# Variants of a minibinder against a cupin domain protein

The target is the (S)-ureidoglycine aminohydrolase cupin domain-containing protein from Micrococcaceae.

Target sequence: MTYDIGRLAEAEFQPFPHPADPSKSAGEFAWIRQGKAQFWRGTQDTMPQVAPYPFARAEIIHVIEGAVDIEMPDGEVIHLGVGDVGAFDQNIDTTWTFTFPFTKLSVFPEDDA

Starting binder sequence: QSPPERAYAAGVATVEGLIAQGKSYDEVLDAVREIVDEIARLARQAPSERLGNEFVAVATFLVTILMLVYLQIEERDRQ

Here is the predicted structure of the unmutated complex.
Amino acid sequence: MTYDIGRLAEAEFQPFPHPADPSKSAGEFAWIRQGKAQFWRGTQDTMPQVAPYPFARAEIIHVIEGAVDIEMPDGEVIHLGVGDVGAFDQNIDTTWTFTFPFTKLSVFPEDDA
Amino acid sequence: QSPPERAYAAGVATVEGLIAQGKSYDEVLDAVREIVDEIARLARQAPSERLGNEFVAVATFLVTILMLVYLQIEERDRQ
Repeated sequence: MTYDIGRLAEAEFQPFPHPADPSKSAGEFAWIRQGKAQFWRGTQDTMPQVAPYPFARAEIIHVIEGAVDIEMPDGEVIHLGVGDVGAFDQNIDTTWTFTFPFTKLSVFPEDDA
Repeated sequence: QSPPERAYAAGVATVEGLIAQGKSYDEVLDAVREIVDEIARLARQAPSERLGNEFVAVATFLVTILMLVYLQIEERDRQ
């Protein structure tokens, strides 16, 4: 029996490098279970307010702080605020608009191959 | 440097190179999708669950980076 516990107040967030400028980051992350469940957070200093986001992996998002508007390929805009949960299949190309500071829990469901 | 760390570094280098070559966001996105597919294959073939999870985590990081690439390309094109 194994388990991994994430406690947001104690999470050790780590930045990871911006692809063109290693002095910047693509927000901060803290894995709860590596590859499977993570806290992620962004601010106006670490993320653009509007960004394309491909769901290359299926993803379940629970918003903890701030908000995001997600524009779906059909033009529908889904708003997720604090406490909201959205589940998105892989291979959906979206555009996100953040309300910062933004914190989410993301879970990446197991792929079956 | 572990195999997942090498895969991440190679993916980041590919993205940076494509942006420097003047490629469009869609061209960078297509390249990242190919890299993520290869990393998923490596994760499935990994000799341990731990190593497989490390590969999957790298794929997640590369996808997250795409959120920055669009702004970086717009800034490149703005002169």

Every statement about binding rests on a predicted score, and the structures too are computed rather than measured.

## 1. A57D

A57D, in the binder's third helix, ranks far worse than the starting design. The alanine rests against target W31 and Q34, whereas the aspartate mutant cannot be placed reliably on the target. A larger, charged side chain probably suits this spot beside an aromatic ring poorly.

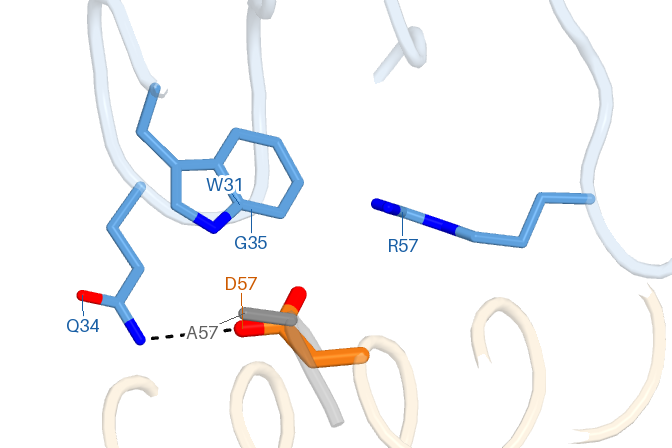
A57D with target W31, Q34, G35 and R57; close-ups show the old side chain gray, the new one orange and target residues blue. Here and below, any dashes link polar atoms that lie close in one sampled model; the discussion ignores those that don't recur across predictions.

## 2. F61P

F61P, further along helix 3, is predicted to be very harmful. The phenylalanine meets an aromatic patch formed by target F16, F29 and W31, and with proline no convincing complex emerges. Proline removes both the ring and a backbone hydrogen-bond donor, so this mutant alone cannot separate lost packing from a disturbed helix.

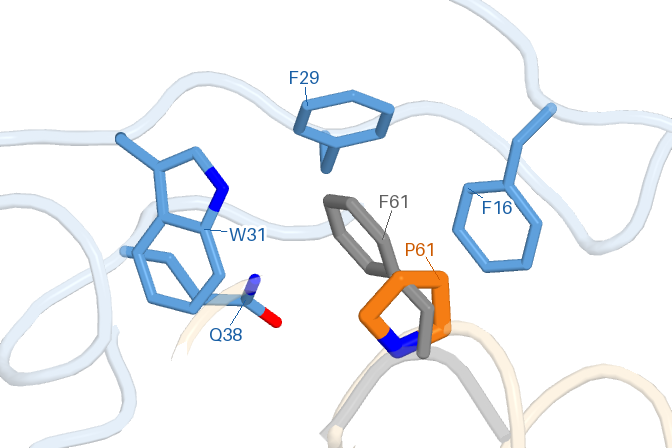
F61P laid onto the earlier design's pose, with target F16, F29, W31 and Q38.

## 3. F61V

F61V ranks about level with the running best, still the starting design. Valine keeps target F16 and F29 but no longer reaches W31, and a few contacts shift elsewhere. The ring is thus dispensable, which suggests that proline's trouble lies in the backbone.

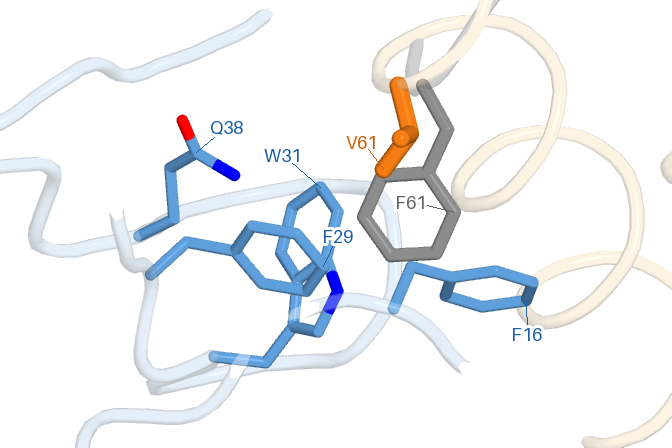
F61V beside target F16, F29, W31 and Q38.

## 4. Y8L

In helix 1, Y8L is predicted to be harmless, though no help. The tyrosine only grazes target F16 and P17, and leucine finds no lasting partner. There seems to be little to lose here, and the contacts that appear along helix 3 bring no net benefit.

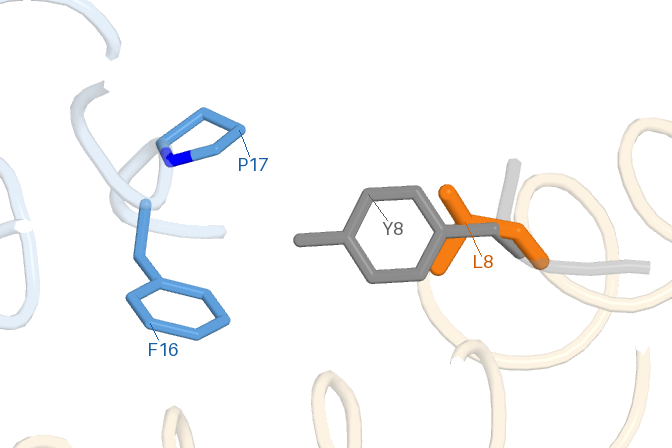
Y8L near target F16 and P17.

## 5. E16R

E16R, also in helix 1, is inferior by the score. The glutamate skims target H18 and A20, while arginine forms a hydrogen bond to the backbone of target P19. The contacts do not explain the decline, though the reversed charge may be unwelcome near this loop.

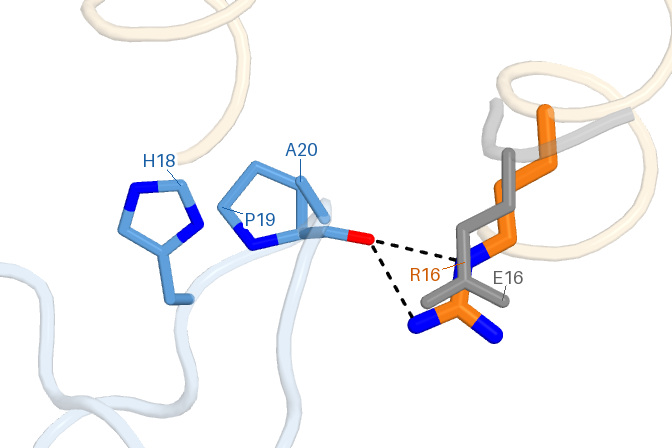
E16R with target H18, P19 and A20.

## 6. E54P

With E54P, early in helix 3, the design ranks far worse. The glutamate has only a glancing contact with target Q34, yet the mutant has no dependable docking position. As at binder position 61, proline probably distorts the helix that supplies most of the interface.

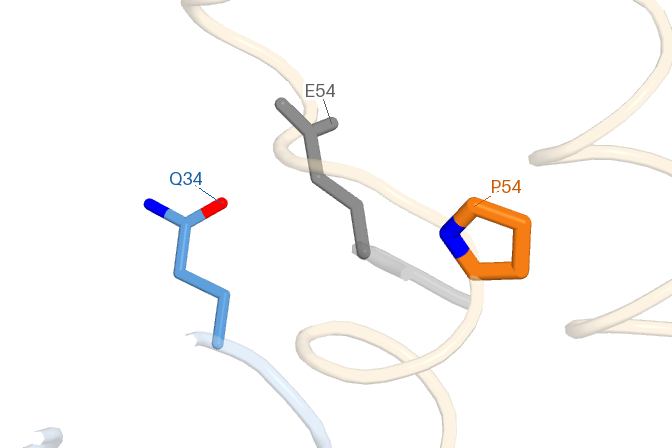
E54P beside target Q34.

## 7. E16Q

E16Q leaves the ranking about where it is. Light contact with target H18 and A20 becomes equally light contact with P19 and A20. Since removing the negative charge is tolerated, arginine's penalty more likely comes from its positive charge or its length.

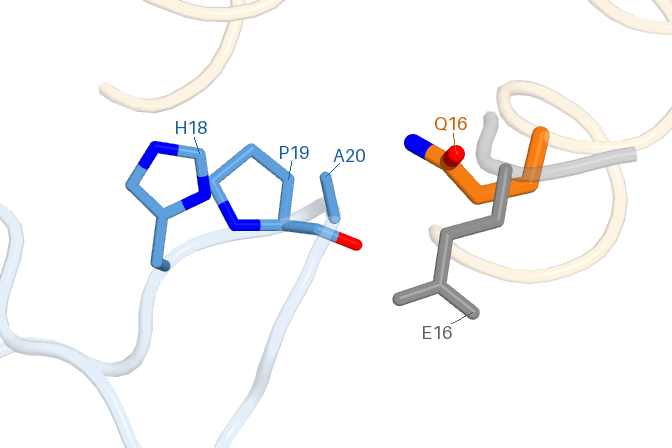
E16Q near target H18, P19 and A20.

## 8. Y25E

Y25E, in helix 2, is predicted to be harmful. The tyrosine lies against target P52, and the mutant's placement is uncertain. Aromatic rings pair well with proline, and a charged glutamate is probably a poor substitute for that flat surface.

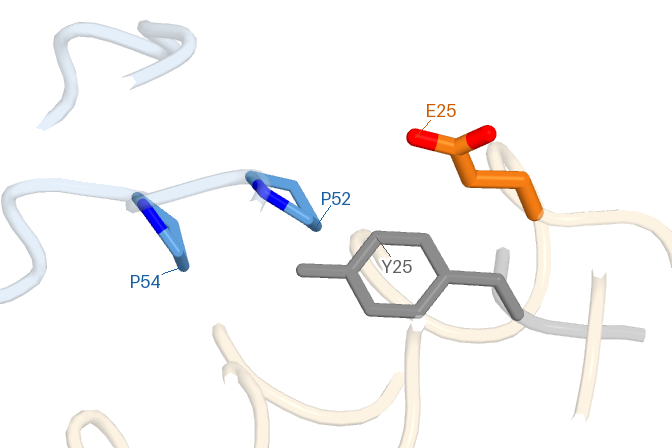
Y25E with target P52 and P54.

## 9. V56R

V56R, in helix 3, ranks far better and becomes the running best. Arginine retains the valine's contact with target G35 and adds a backbone hydrogen bond with target R57. Elsewhere, binder E49 gains a salt bridge to target K36 and binder V63 reaches target P54, while binder A57 loses target Q34.

The new polar links may account for the gain. Simple charge matching would not anticipate it, because the arginine sits close to target R57, which is also positive.

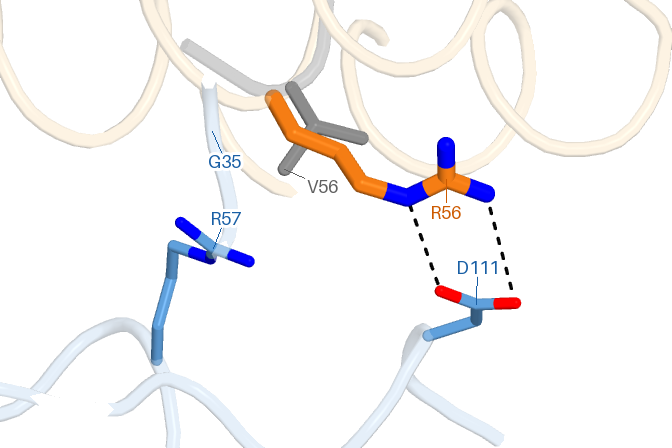
V56R among target G35, R57 and D111.

## 10. V63G

Added to the running best, V63G is superior by the score and is carried forward. In the middle of helix 3, valine contacts target Y53, P54 and A56, whereas glycine only brushes Y53 and A56. Meanwhile binder A59 meets target R57, binder E16 meets target A20, and binder R33 hydrogen-bonds to the backbone of target N91.

Glycine usually destabilizes a helix, but here removing bulk may let the rest of the binder settle more favorably.

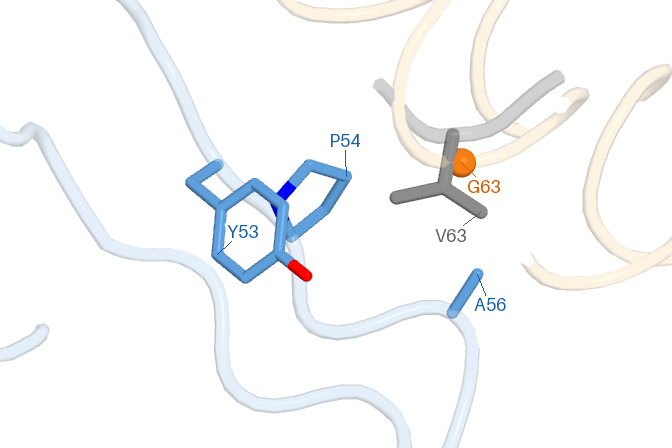
V63G facing target Y53, P54 and A56.

## 11. F61L

F61L makes no appreciable difference and is not kept. The phenylalanine now touches target F16, P17, F29 and W31, of which leucine retains F16 and F29. Binder I65 also loses target F16. As with valine, a smaller hydrophobic side chain appears sufficient.

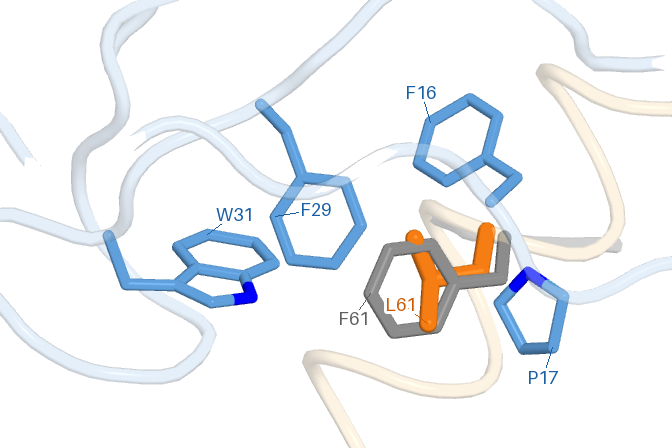
F61L with target F16, P17, F29 and W31.

## 12. Y70P

Y70P, late in helix 3, is predicted to be helpful and joins the running best. Both tyrosine and proline sit against target P52. Binder E16 trades its contact with target A20 for a hydrogen bond to target H18, and binder R33 gains one to the backbone of target P54.

This proline lies near the far end of the helix's contact stretch, where a bend might adjust the fit without upsetting it. The local contact alone does not explain the gain.

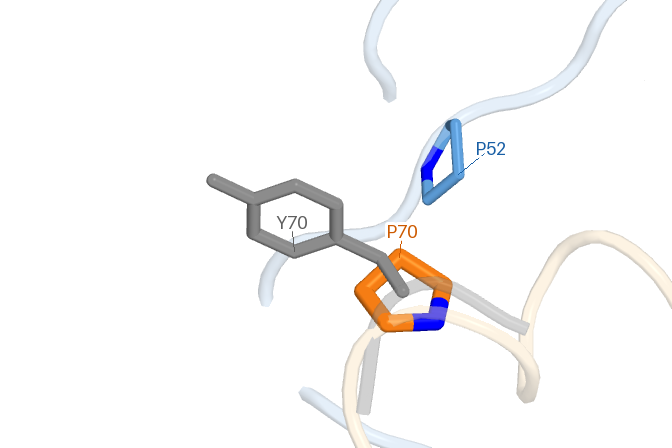
Y70P beside target P52.

## 13. L66F

L66F, in helix 3, scores about the same, so leucine stays. Leucine touches target P54, and the larger phenylalanine spans both P52 and P54. Either hydrophobic side chain seems to suit these prolines, and the wider reach earns nothing.

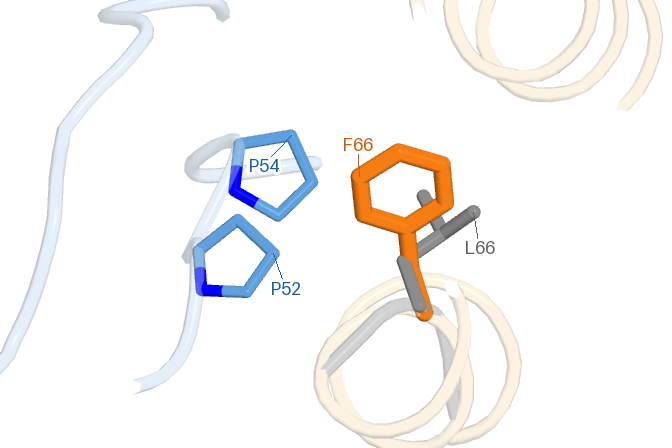
L66F with target P52 and P54.

## 14. E16L

E16L is predicted to be neutral. By now the glutamate has a hydrogen bond to target H18 and a salt bridge to target K24, which leucine exchanges for nonpolar contact with target P19 and A20. Binder I65 and L68 also reach target P19, while binder Y8 loses its hydrogen bond to target P17. The added packing may offset the lost polar bonds.

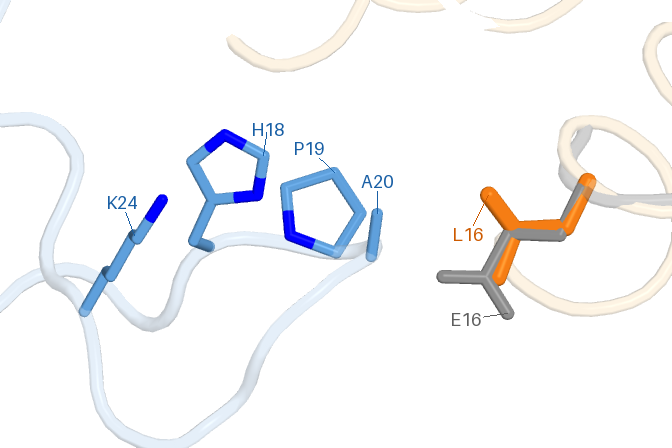
E16L near target H18, P19, A20 and K24.

## 15. Y8R

Y8R ranks alongside the running best. Here the tyrosine hydrogen-bonds to the backbone of target P17 and leans on P17 and P19, whereas arginine scarcely reaches P17. Binder F61 also loses target F29 and W31, and binder E16 shifts from target H18 to P19. The contacts do not explain why these losses cost so little.

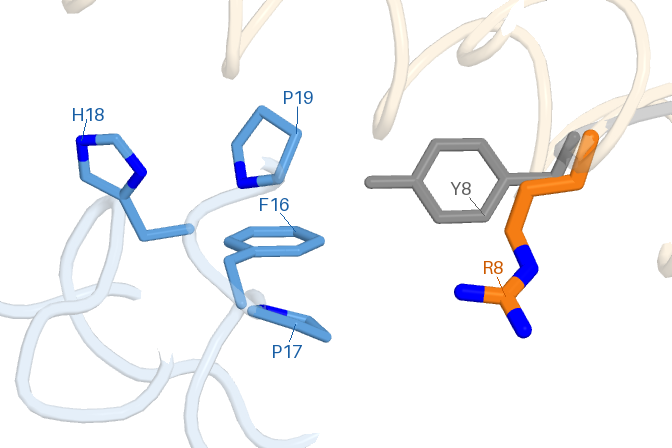
Y8R with target F16, P17, H18 and P19.

## 16. R44L

R44L, at the end of helix 2, is harmless by the score. The arginine makes only marginal contact with A113, the target's last residue, and leucine makes none that persists. This position appears peripheral.

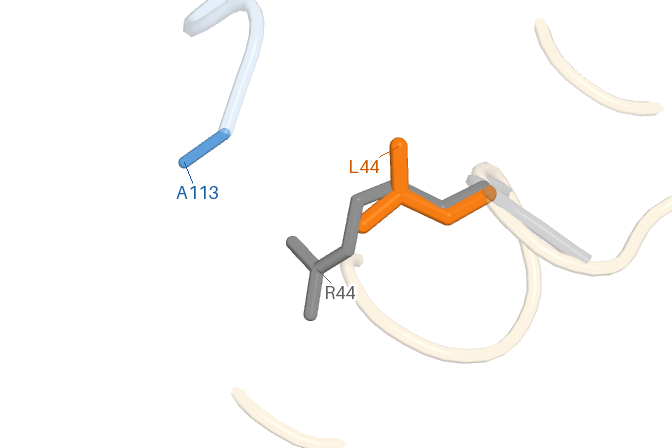
R44L near target A113.

## 17. R33K

The ranking holds steady with R33K, in helix 2. Arginine hydrogen-bonds to target P54 and N91 and forms a salt bridge with target D93. Lysine keeps only the salt bridge, which suggests that the extra hydrogen bonds contribute little.

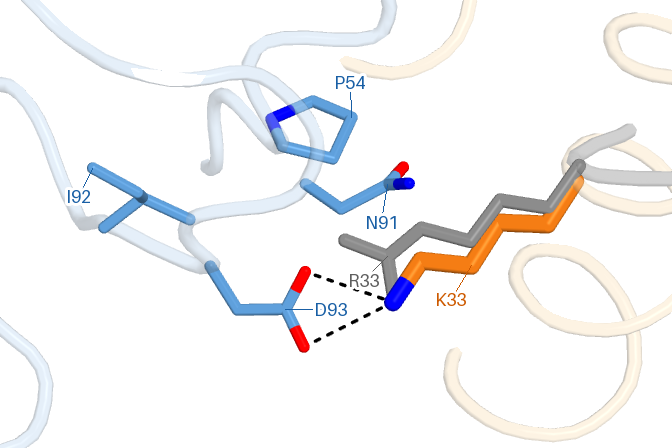
R33K among target P54, N91, I92 and D93.

## 18. E54D

E54D is predicted to be neither helpful nor harmful, and the running best stands. The glutamate hardly meets target Q34, while the shorter aspartate hydrogen-bonds to it. This tolerance is consistent with a backbone explanation for proline's effect at the same position.

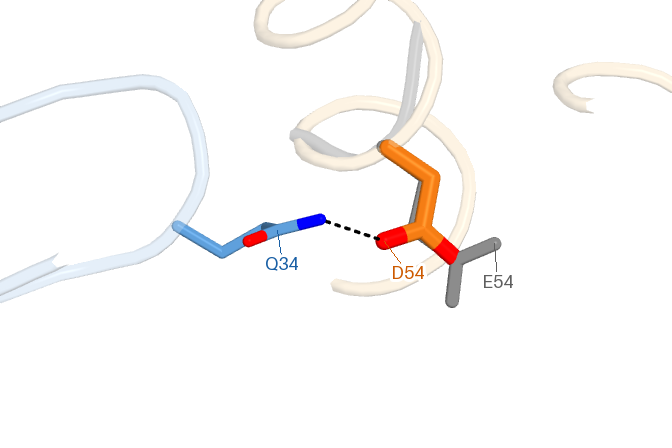
E54D beside target Q34.

## The best design and what the target favors

The best design is V56R + V63G + Y70P. It ranks far better than the start, and its interface is predicted with confidence.

Final binder sequence: QSPPERAYAAGVATVEGLIAQGKSYDEVLDAVREIVDEIARLARQAPSERLGNEFRAVATFLGTILMLVPLQIEERDRQ

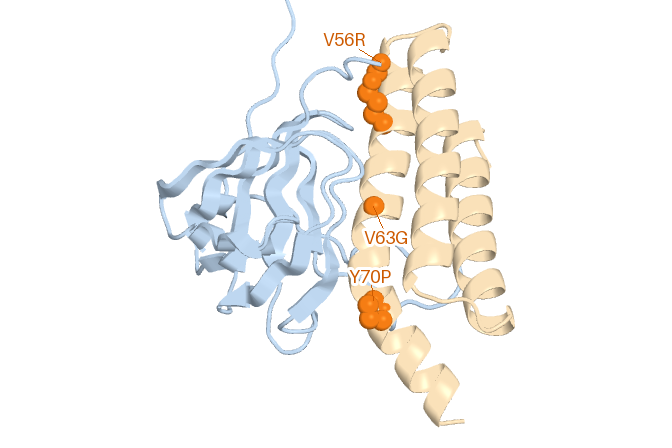
The final complex, with the target pale blue, the binder pale orange and side chains that differ from the start as orange spheres.

The predictions favor a binder that lays a mostly hydrophobic helix across the target's aromatic residues. Binder A57, T60 and F61 gather around target W31, binder T64 and I65 cover target F16, and binder M67 meets target M47, A51, Y53, W96 and F98. Of these, only positions 57 and 61 are varied: the first favors alanine over aspartate, and the second accepts phenylalanine, leucine or valine. Alongside, target P52 and P54 are well matched by tyrosine at binder position 25 and leucine or phenylalanine at 66.

The predicted gains come from arginine at binder position 56, glycine at 63 and proline at 70, each assessed on top of the one before. Either arginine or lysine serves at 33, opposite target D93. Binder positions 8, 16 and 44 are more permissive, and extra contacts need not improve the rank.

The predictions disfavor acidic replacements for binder Y25 and A57, arginine at 16, and proline at 54 or 61, where the helix probably needs to stay regular.